# Editing an antibody against the RCK C-terminal domain of TrkA homolog 2

The target was the RCK C-terminal domain of Trk system potassium uptake protein TrkA homolog 2 from Methanosarcina mazei: IDAEMFAGGKVQMMEFAIRPDNRLVGKRMQDIELEDCCIVSAIFRNNDIIIPHGDDFIKANDHMVVVGKPRAMADLENVFGN

The starting antibody Fv, numbered sequentially along its heavy (H:) and light (L:) chains, was: VH: QVQLQESGPGLVKPSETLSLTCTVSGFLKNPGYVHWVRQAPGKGLEWLGVIDGGGNTVYNTPFTSRLTISVDTSKNQFSLKLSSVTAADTAVYYCAREWLSVIEHWGQGTLVTVSS VL: EIVLTQSPDFQSVTPKEKVTITCRASQSVGNDLHWYQQKPDQSPKLLIKHASRLHSGIPSRFSGSGSGTDFTLTINSLEAEDAATYYCQQDYSDLDTFGQGTKLEIK

Computed backbone of the complex, before any changes:
Amino acid sequence: IDAEMFAGGKVQMMEFAIRPDNRLVGKRMQDIELEDCCIVSAIFRNNDIIIPHGDDFIKANDHMVVVGKPRAMADLENVFGN
Amino acid sequence: QVQLQESGPGLVKPSETLSLTCTVSGFLKNPGYVHWVRQAPGKGLEWLGVIDGGGNTVYNTPFTSRLTISVDTSKNQFSLKLSSVTAADTAVYYCAREWLSVIEHWGQGTLVTVSS
Amino acid sequence: EIVLTQSPDFQSVTPKEKVTITCRASQSVGNDLHWYQQKPDQSPKLLIKHASRLHSGIPSRFSGSGSGTDFTLTINSLEAEDAATYYCQQDYSDLDTFGQGTKLEIK
């Protein structure tokens, strides 16, 4: 949804909305395979900000704030999108 | 699972243009970054260039005057054209796709021979 | 251009031995150094990403280490199917490069 660039264009932050029918709903953060490119740095949920840990669950209508390499962001639409 | 398949003529005459197509299949919303890499017989891997889904390219320096890489996102097809070929361009040509910034998925490769 | 120099170019090894292959970059690439295996008449296969992260499905006898300019691929207890050519690759710069390759044969 939204994007910001940092560190001379080497780091990007993006926000992904989780639709209620998304396959990730009900999975834990540790089950999302983002390895070395990216991290979910925050979740916006019901006007709250959650700093996620591996055992936190993904819920419908979450907004995932992801920080990582700009080059990987196109693949993140395949990870977080329907 | 993502699959890539190179196709095109296996024989090209000197001074002509080598033209190849890479078809990317599998369930993907975005085409991503696709690379072209070649390997002369008995030699190592040589990176040619990369293209993203928006058509932005980076070419390896020796090829900037002869190489064109393009994409047709409606067909998930990537094309390579190398003009003015010589015998030195004889190689197996691979297309390969990034996953999370690292080249992971490779096509099977196609041999192109440049000969009279 | 970032040049990657592998060592050795070729090595003949007895099964179950430990093998070490090195890759030296002409300038720092951070941890943006990846390792590929290529068997005869096959496409390259990703082994190690970001210097030290084992790719999914790769046997644990493979490992990688290093950062900056000096990198190592290690194969503990070599298997017969590990006969292949190994390449390092960097994508730190806009212009990717591959090392010249290291061919391993099994005695």

All structures and binding effects here were computed by a prediction model, and none was measured at the bench.

## Design 1: H:Leu28→Glu + L:Arg53→Lys

With H:Leu28→Glu + L:Arg53→Lys, predicted affinity fell, and we kept the starting antibody. In CDR-H1, H:Leu28 had only grazed target Asn78, whereas glutamate formed a salt bridge with target Arg23. In CDR-L2, lysine still lay against target Asp36 but lost arginine's salt bridge to it. H:Lys29 also lost its backbone hydrogen bond to target Asn78. The new charge pair apparently did not cover these losses.

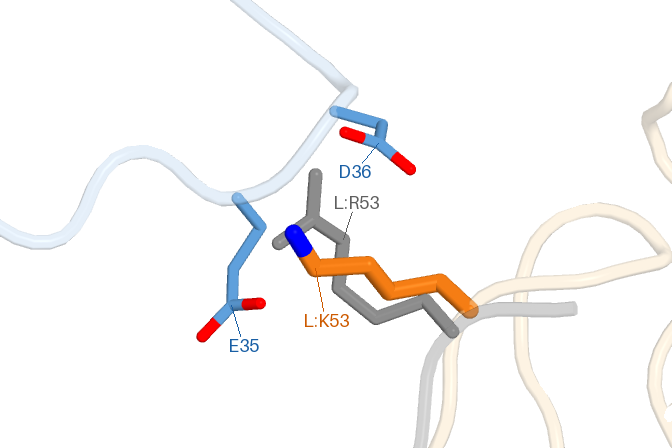
Here is L:Arg53→Lys beside target Glu35 and Asp36, with the old side chain gray, the new one orange and target residues blue. Dashes in these pictures mark polar contacts in a single prediction; the description keeps to bonds found in a majority of the models.

## Design 2: H:Lys29→Arg + L:Arg53→Lys

H:Lys29→Arg + L:Arg53→Lys left predicted affinity about level, and neither edit was kept. Both preserved charge, yet both loosened contacts. H:Arg29 gave up hydrogen bonds to target Asn78 and Asn82, and L:Lys53 scarcely reached target Asp36. New packing by H:Phe27 and H:Leu28 against those asparagines may have compensated.

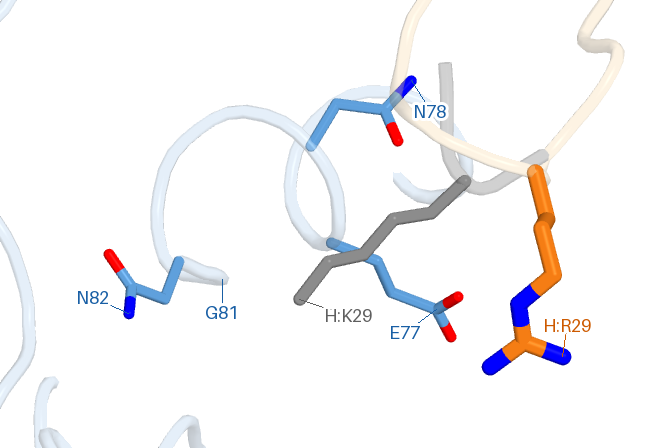
H:Lys29→Arg is shown with target Glu77, Asn78, Gly81 and Asn82.

## Design 3: H:Leu100→Lys + L:Lys49→His

H:Leu100→Lys + L:Lys49→His brought a large predicted loss and was dropped. H:Leu100, in CDR-H3, had rested against target Leu34 and Cys37, while the framework residue L:Lys49 had paired with target Glu35. The edited antibody could not be placed reliably, so we can reason only from the old contacts. Putting a charge on a hydrophobic patch and removing a salt bridge could each have been costly.

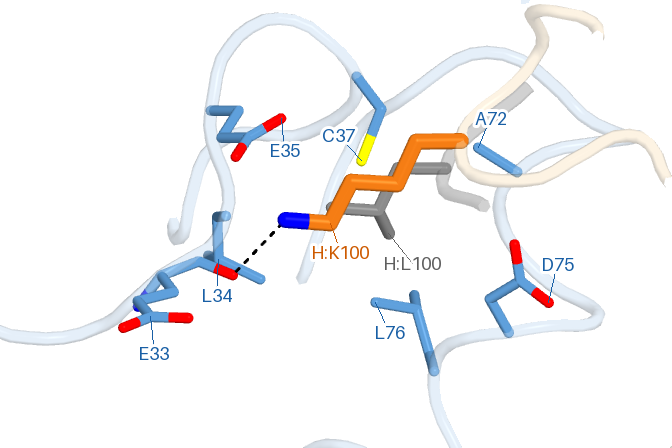
H:Leu100→Lys appears among target residues including Leu34, Cys37, Asp75 and Leu76.

## Design 4: H:Lys29→Tyr + H:Ser101→Val

H:Lys29→Tyr + H:Ser101→Val outperformed the starting antibody in silico and became the best design so far. Tyrosine kept the backbone hydrogen bond to target Asn78 and spread across Asn78, Gly81 and Asn82. In CDR-H3, serine had merely brushed the target, whereas valine packed against its Lys69, Arg71 and Ala72. A broad ring and a branched nonpolar side chain plausibly improved the fit, although we cannot divide the credit between them.

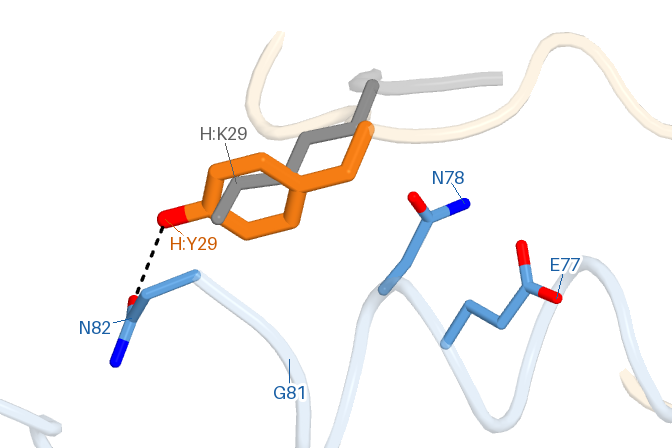
This view shows H:Lys29→Tyr with target Glu77, Asn78, Gly81 and Asn82.

## Design 5: H:Leu28→Glu + L:Asp94→Glu

Predicted affinity hardly moved with H:Leu28→Glu + L:Asp94→Glu, so design 4 stayed. This time H:Glu28 found no salt bridge and only skimmed target Asn78, as leucine had. In CDR-L3, neither acid at L:94 held a lasting contact. Both edits seemed too peripheral to matter here.

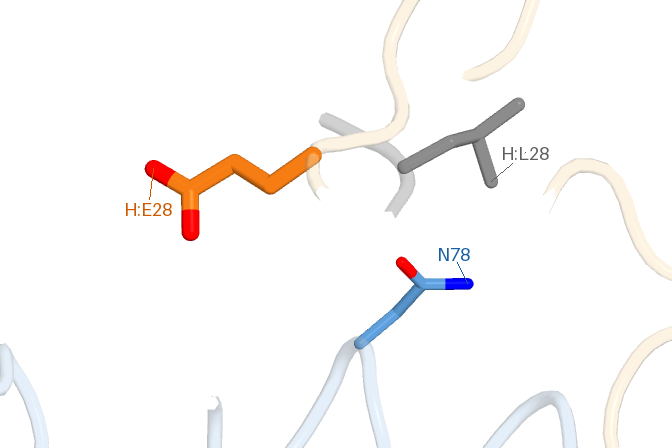
H:Leu28→Glu is drawn next to target Asn78.

## Design 6: H:Glu98→Asp + H:Leu100→Val + H:Val101→Asp

With H:Glu98→Asp + H:Leu100→Val + H:Val101→Asp, predicted affinity fell steeply, and all three edits were discarded. No dependable model of the complex emerged. H:Glu98 had formed a salt bridge with target Arg71, and H:Leu100 had reached target Leu34 and Cys37, so shorter side chains may have fallen short of their partners. Aspartate at H:101 also put a charge where valine had packed against target Ala72.

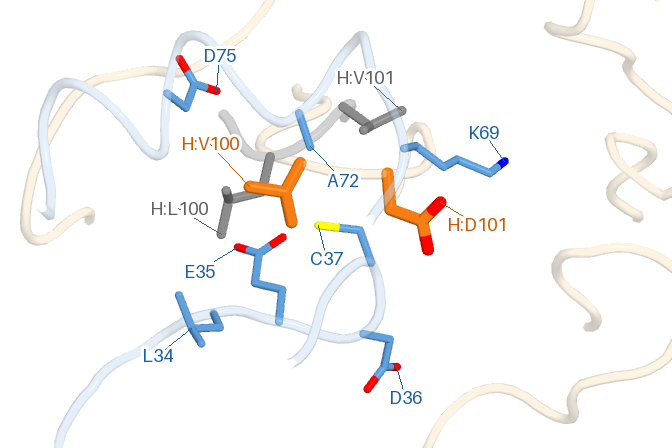
H:Leu100→Val + H:Val101→Asp is shown with target residues including Leu34, Cys37, Lys69, Ala72 and Asp75.

## Design 7: H:Tyr33→Arg + L:Arg53→Lys + L:Asp91→Tyr

H:Tyr33→Arg + L:Arg53→Lys + L:Asp91→Tyr gave a predicted gain, making this the best design so far. In CDR-L3, L:Asp91 had lacked a stable partner, whereas tyrosine leaned on target Lys69 and made a backbone hydrogen bond to target Arg71. The antibody also shifted, taking H:Tyr29 from target Gly81 and Asn82 toward Arg23 and Val79.

The other edits looked unhelpful locally. H:Arg33, in CDR-H1, replaced packing against target Arg71 with a nearby like charge, and L:Lys53 lost the salt bridge to target Asp36. The new tyrosine or the shift may have outweighed these costs, but neither was tested alone.

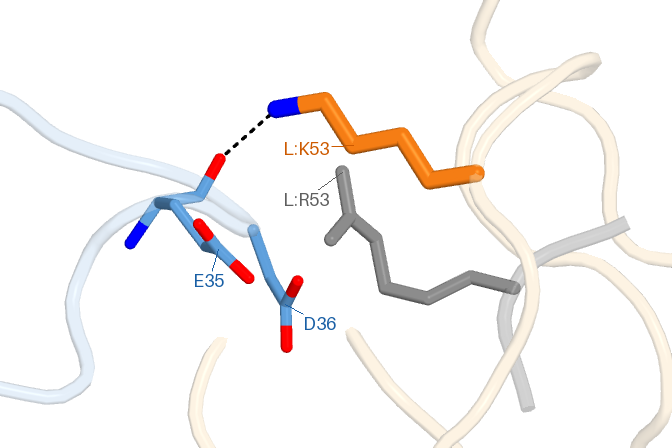
L:Arg53→Lys appears alongside target Glu35 and Asp36.

## Design 8: H:Val34→Ala + H:Glu104→Arg

H:Val34→Ala + H:Glu104→Arg roughly matched design 7 in silico and was not carried forward. Position H:34, in CDR-H1, made no persistent contact before or after. In CDR-H3, arginine replaced an unengaged glutamate and formed a salt bridge with target Asp36. That pairing suited the acidic loop, and the contacts do not explain why no benefit followed.

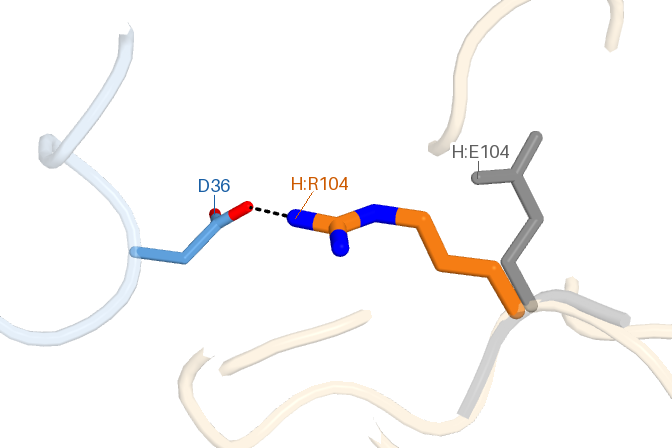
Here H:Glu104→Arg is drawn with target Asp36.

## Design 9: L:Lys53→His

Predicted affinity rose with L:Lys53→His, and this became the best design so far. Lysine had made only glancing contact with target Glu35, while histidine both packed against target Asp36 and hydrogen-bonded to it. Elsewhere, L:Asn31 gained a hydrogen bond to target Lys69. Because the edit stood alone, we can credit it. A compact polar ring probably fitted this acidic loop better than a flexible charged chain.

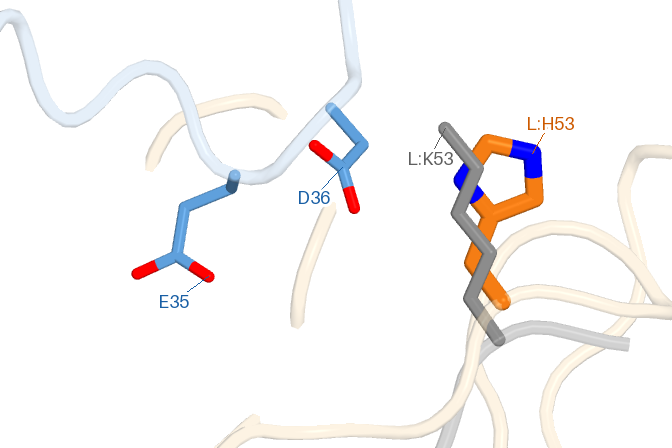
L:Lys53→His is shown beside target Glu35 and Asp36.

## Design 10: H:Tyr29→Arg + H:Glu104→Asp + L:His53→Lys

H:Tyr29→Arg + H:Glu104→Asp + L:His53→Lys underperformed design 9 in silico and was set aside. Tyrosine had covered target Arg23, Asn78 and Val79. Arginine still engaged Asn78 but brought a positive charge close to Arg23. L:Lys53 exchanged histidine's hold on target Asp36 for a hydrogen bond to the backbone of target Glu35. Shortening H:Glu104 removed a close like-charge approach to Glu35, but any relief was apparently too small.

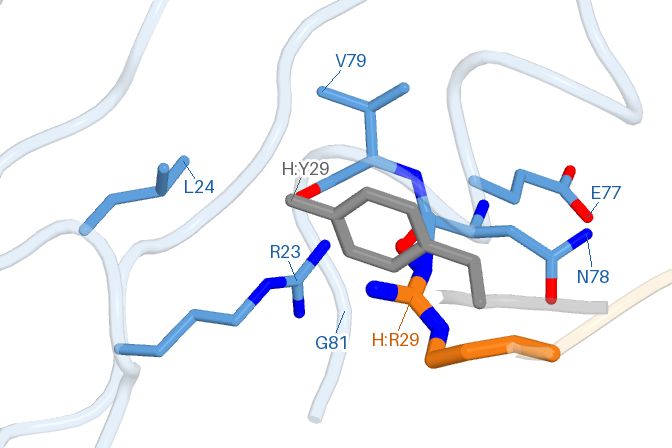
H:Tyr29→Arg appears with target residues including Arg23, Asn78 and Val79.

## Design 11: H:Tyr29→Arg + H:Glu98→Thr + L:Tyr91→Asp

H:Tyr29→Arg + H:Glu98→Thr + L:Tyr91→Asp produced a large predicted loss, leaving design 9 in place. The antibody's position became too uncertain to read new contacts. Two of the replaced residues had held target Arg71, H:Glu98 by a salt bridge and L:Tyr91 by a backbone hydrogen bond. Short, neutral threonine could not supply that bridge, and losing the ring at H:29 may have compounded the damage.

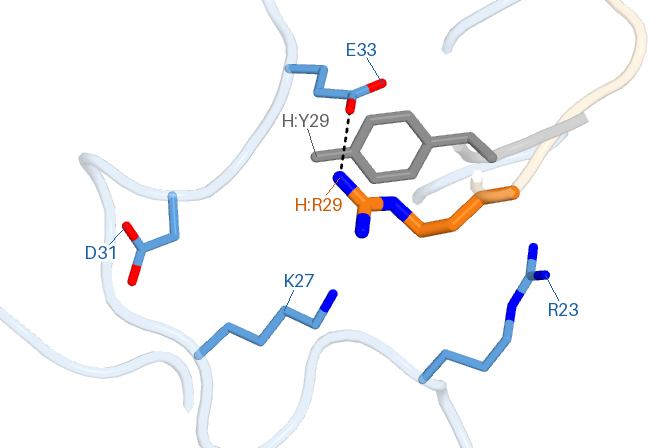
H:Tyr29→Arg is shown with target Arg23, Lys27, Asp31 and Glu33, with the old binder laid onto the new pose.

## Design 12: H:Leu100→Phe

The single edit H:Leu100→Phe sent predicted affinity sharply down and was rejected. Leucine had nestled among target Leu34, Glu35, Cys37, Asp75 and Leu76. Phenylalanine kept those neighbors and the backbone hydrogen bond to Asp75, and also reached target Cys38, Ala72 and Val79. Meanwhile, H:Tyr29 and H:Asn30 lost contacts with target Asn78. The larger ring may have disturbed how the antibody sat, so touching more of the target did not mean fitting it better.

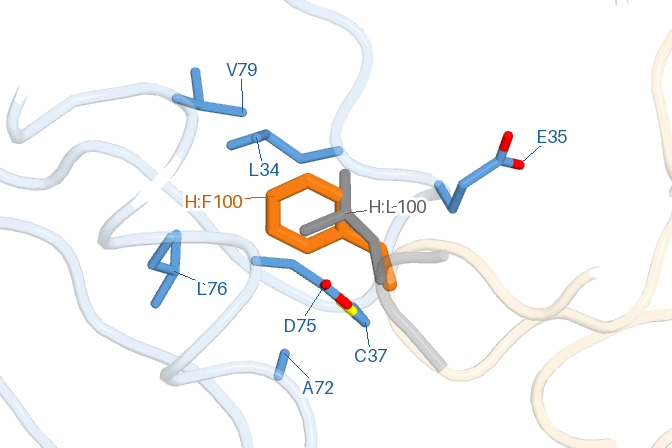
This view shows H:Leu100→Phe amid target residues including Leu34, Cys37, Ala72, Leu76 and Val79.

## Design 13: H:Glu104→Arg + L:His50→Tyr

H:Glu104→Arg + L:His50→Tyr underperformed by a wide margin in silico, and we stayed with design 9. In CDR-L2, L:His50 had hydrogen-bonded to the backbone of target Glu35 and Asp36. Tyrosine lay against target Asp36, Cys37 and Lys69 without those bonds, while H:Arg104 only grazed Asp36. Since that arginine had been tolerated in design 8, the tyrosine was the likelier cause, though it was not isolated.

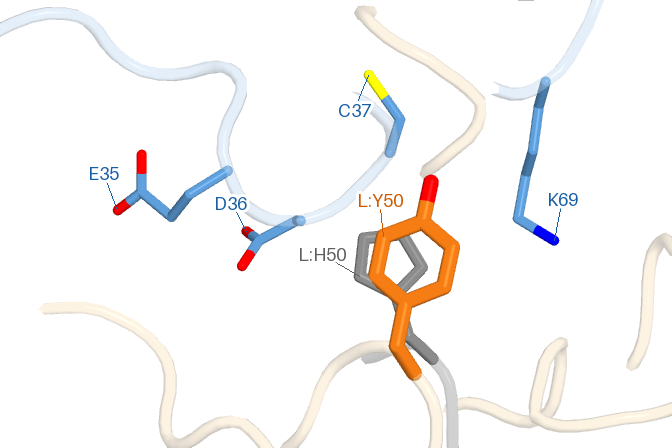
L:His50→Tyr is drawn with target Glu35, Asp36, Cys37 and Lys69.

## Design 14: H:Leu100→Ile

H:Leu100→Ile caused a large predicted loss, so leucine stayed. Isoleucine retained the backbone hydrogen bond to target Asp75 and still met Glu35 and Leu76, but no longer packed against Leu34, Cys37 or Asp75. The two side chains are equal in size, with isoleucine branching closer to the backbone. This suggested that the site needed leucine's shape as well as its hydrophobicity.

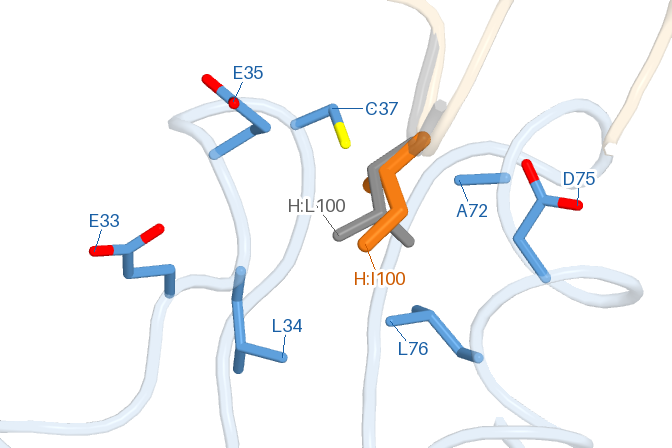
H:Leu100→Ile appears among target residues including Leu34, Glu35, Cys37, Asp75 and Leu76.

## Design 15: H:Leu100→Lys + L:Lys49→Asn

With H:Leu100→Lys + L:Lys49→Asn, predicted affinity fell far below the best design so far, and the pair was dropped. The complex had no trustworthy arrangement. As in design 3, a charge replaced the leucine at the hydrophobic patch, and neutral asparagine could not reproduce the salt bridge from L:Lys49 to target Glu35. Either change, or both, could have been responsible.

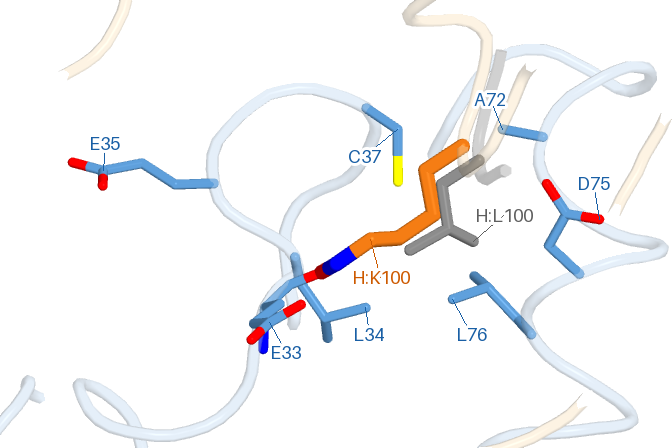
H:Leu100→Lys is shown with target residues including Leu34, Glu35, Cys37 and Leu76.

## The final design and what this target favored

Design 9 was the best overall, with a large predicted gain over the start and a moderately confident interface. It carried H:Lys29→Tyr + H:Tyr33→Arg + H:Ser101→Val + L:Arg53→His + L:Asp91→Tyr.

Its sequence was: VH: QVQLQESGPGLVKPSETLSLTCTVSGFLYNPGRVHWVRQAPGKGLEWLGVIDGGGNTVYNTPFTSRLTISVDTSKNQFSLKLSSVTAADTAVYYCAREWLVVIEHWGQGTLVTVSS VL: EIVLTQSPDFQSVTPKEKVTITCRASQSVGNDLHWYQQKPDQSPKLLIKHASHLHSGIPSRFSGSGSGTDFTLTINSLEAEDAATYYCQQYYSDLDTFGQGTKLEIK

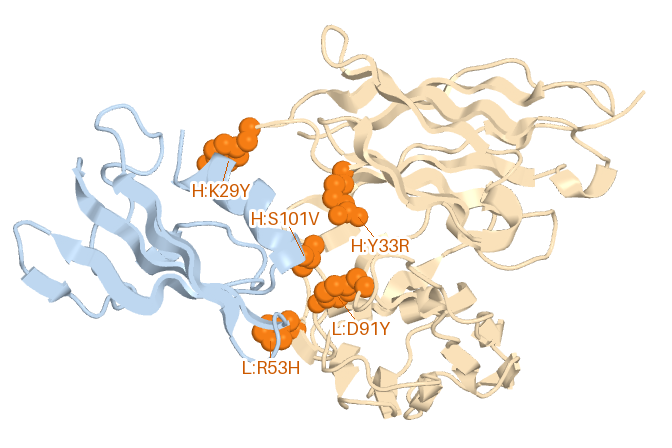
The whole final complex is shown with the target pale blue, the binder pale orange and the side chains that differ from the start as orange spheres.

The predictions most clearly favored leucine at H:100, seated against target Leu34, Cys37 and Leu76, with H:Trp99 alongside on target Asp75 and Val79. At the target's acidic Glu35 and Asp36, they favored histidine over lysine at L:53. Less directly, they supported keeping the hydrogen-bonding L:His50 and the positive L:Lys49.

Around target Lys69 and Arg71, the favored design offered the acids H:Glu98, L:Asp32 and L:Asp96, together with L:Tyr91 and the small hydrophobic H:Val101. An aromatic H:Tyr29 covered target Arg23, Asn78 and Val79. Those last three residues arrived in combined edits, so their individual worth remained uncertain.

The predictions disfavored enlarging or rebranching H:Leu100, as well as combinations that charged or shortened it, shortened H:Glu98, or replaced L:Lys49 or L:His50. Shape and well-placed hydrogen bonds appeared to count for more than an added peripheral salt bridge or extra bulk.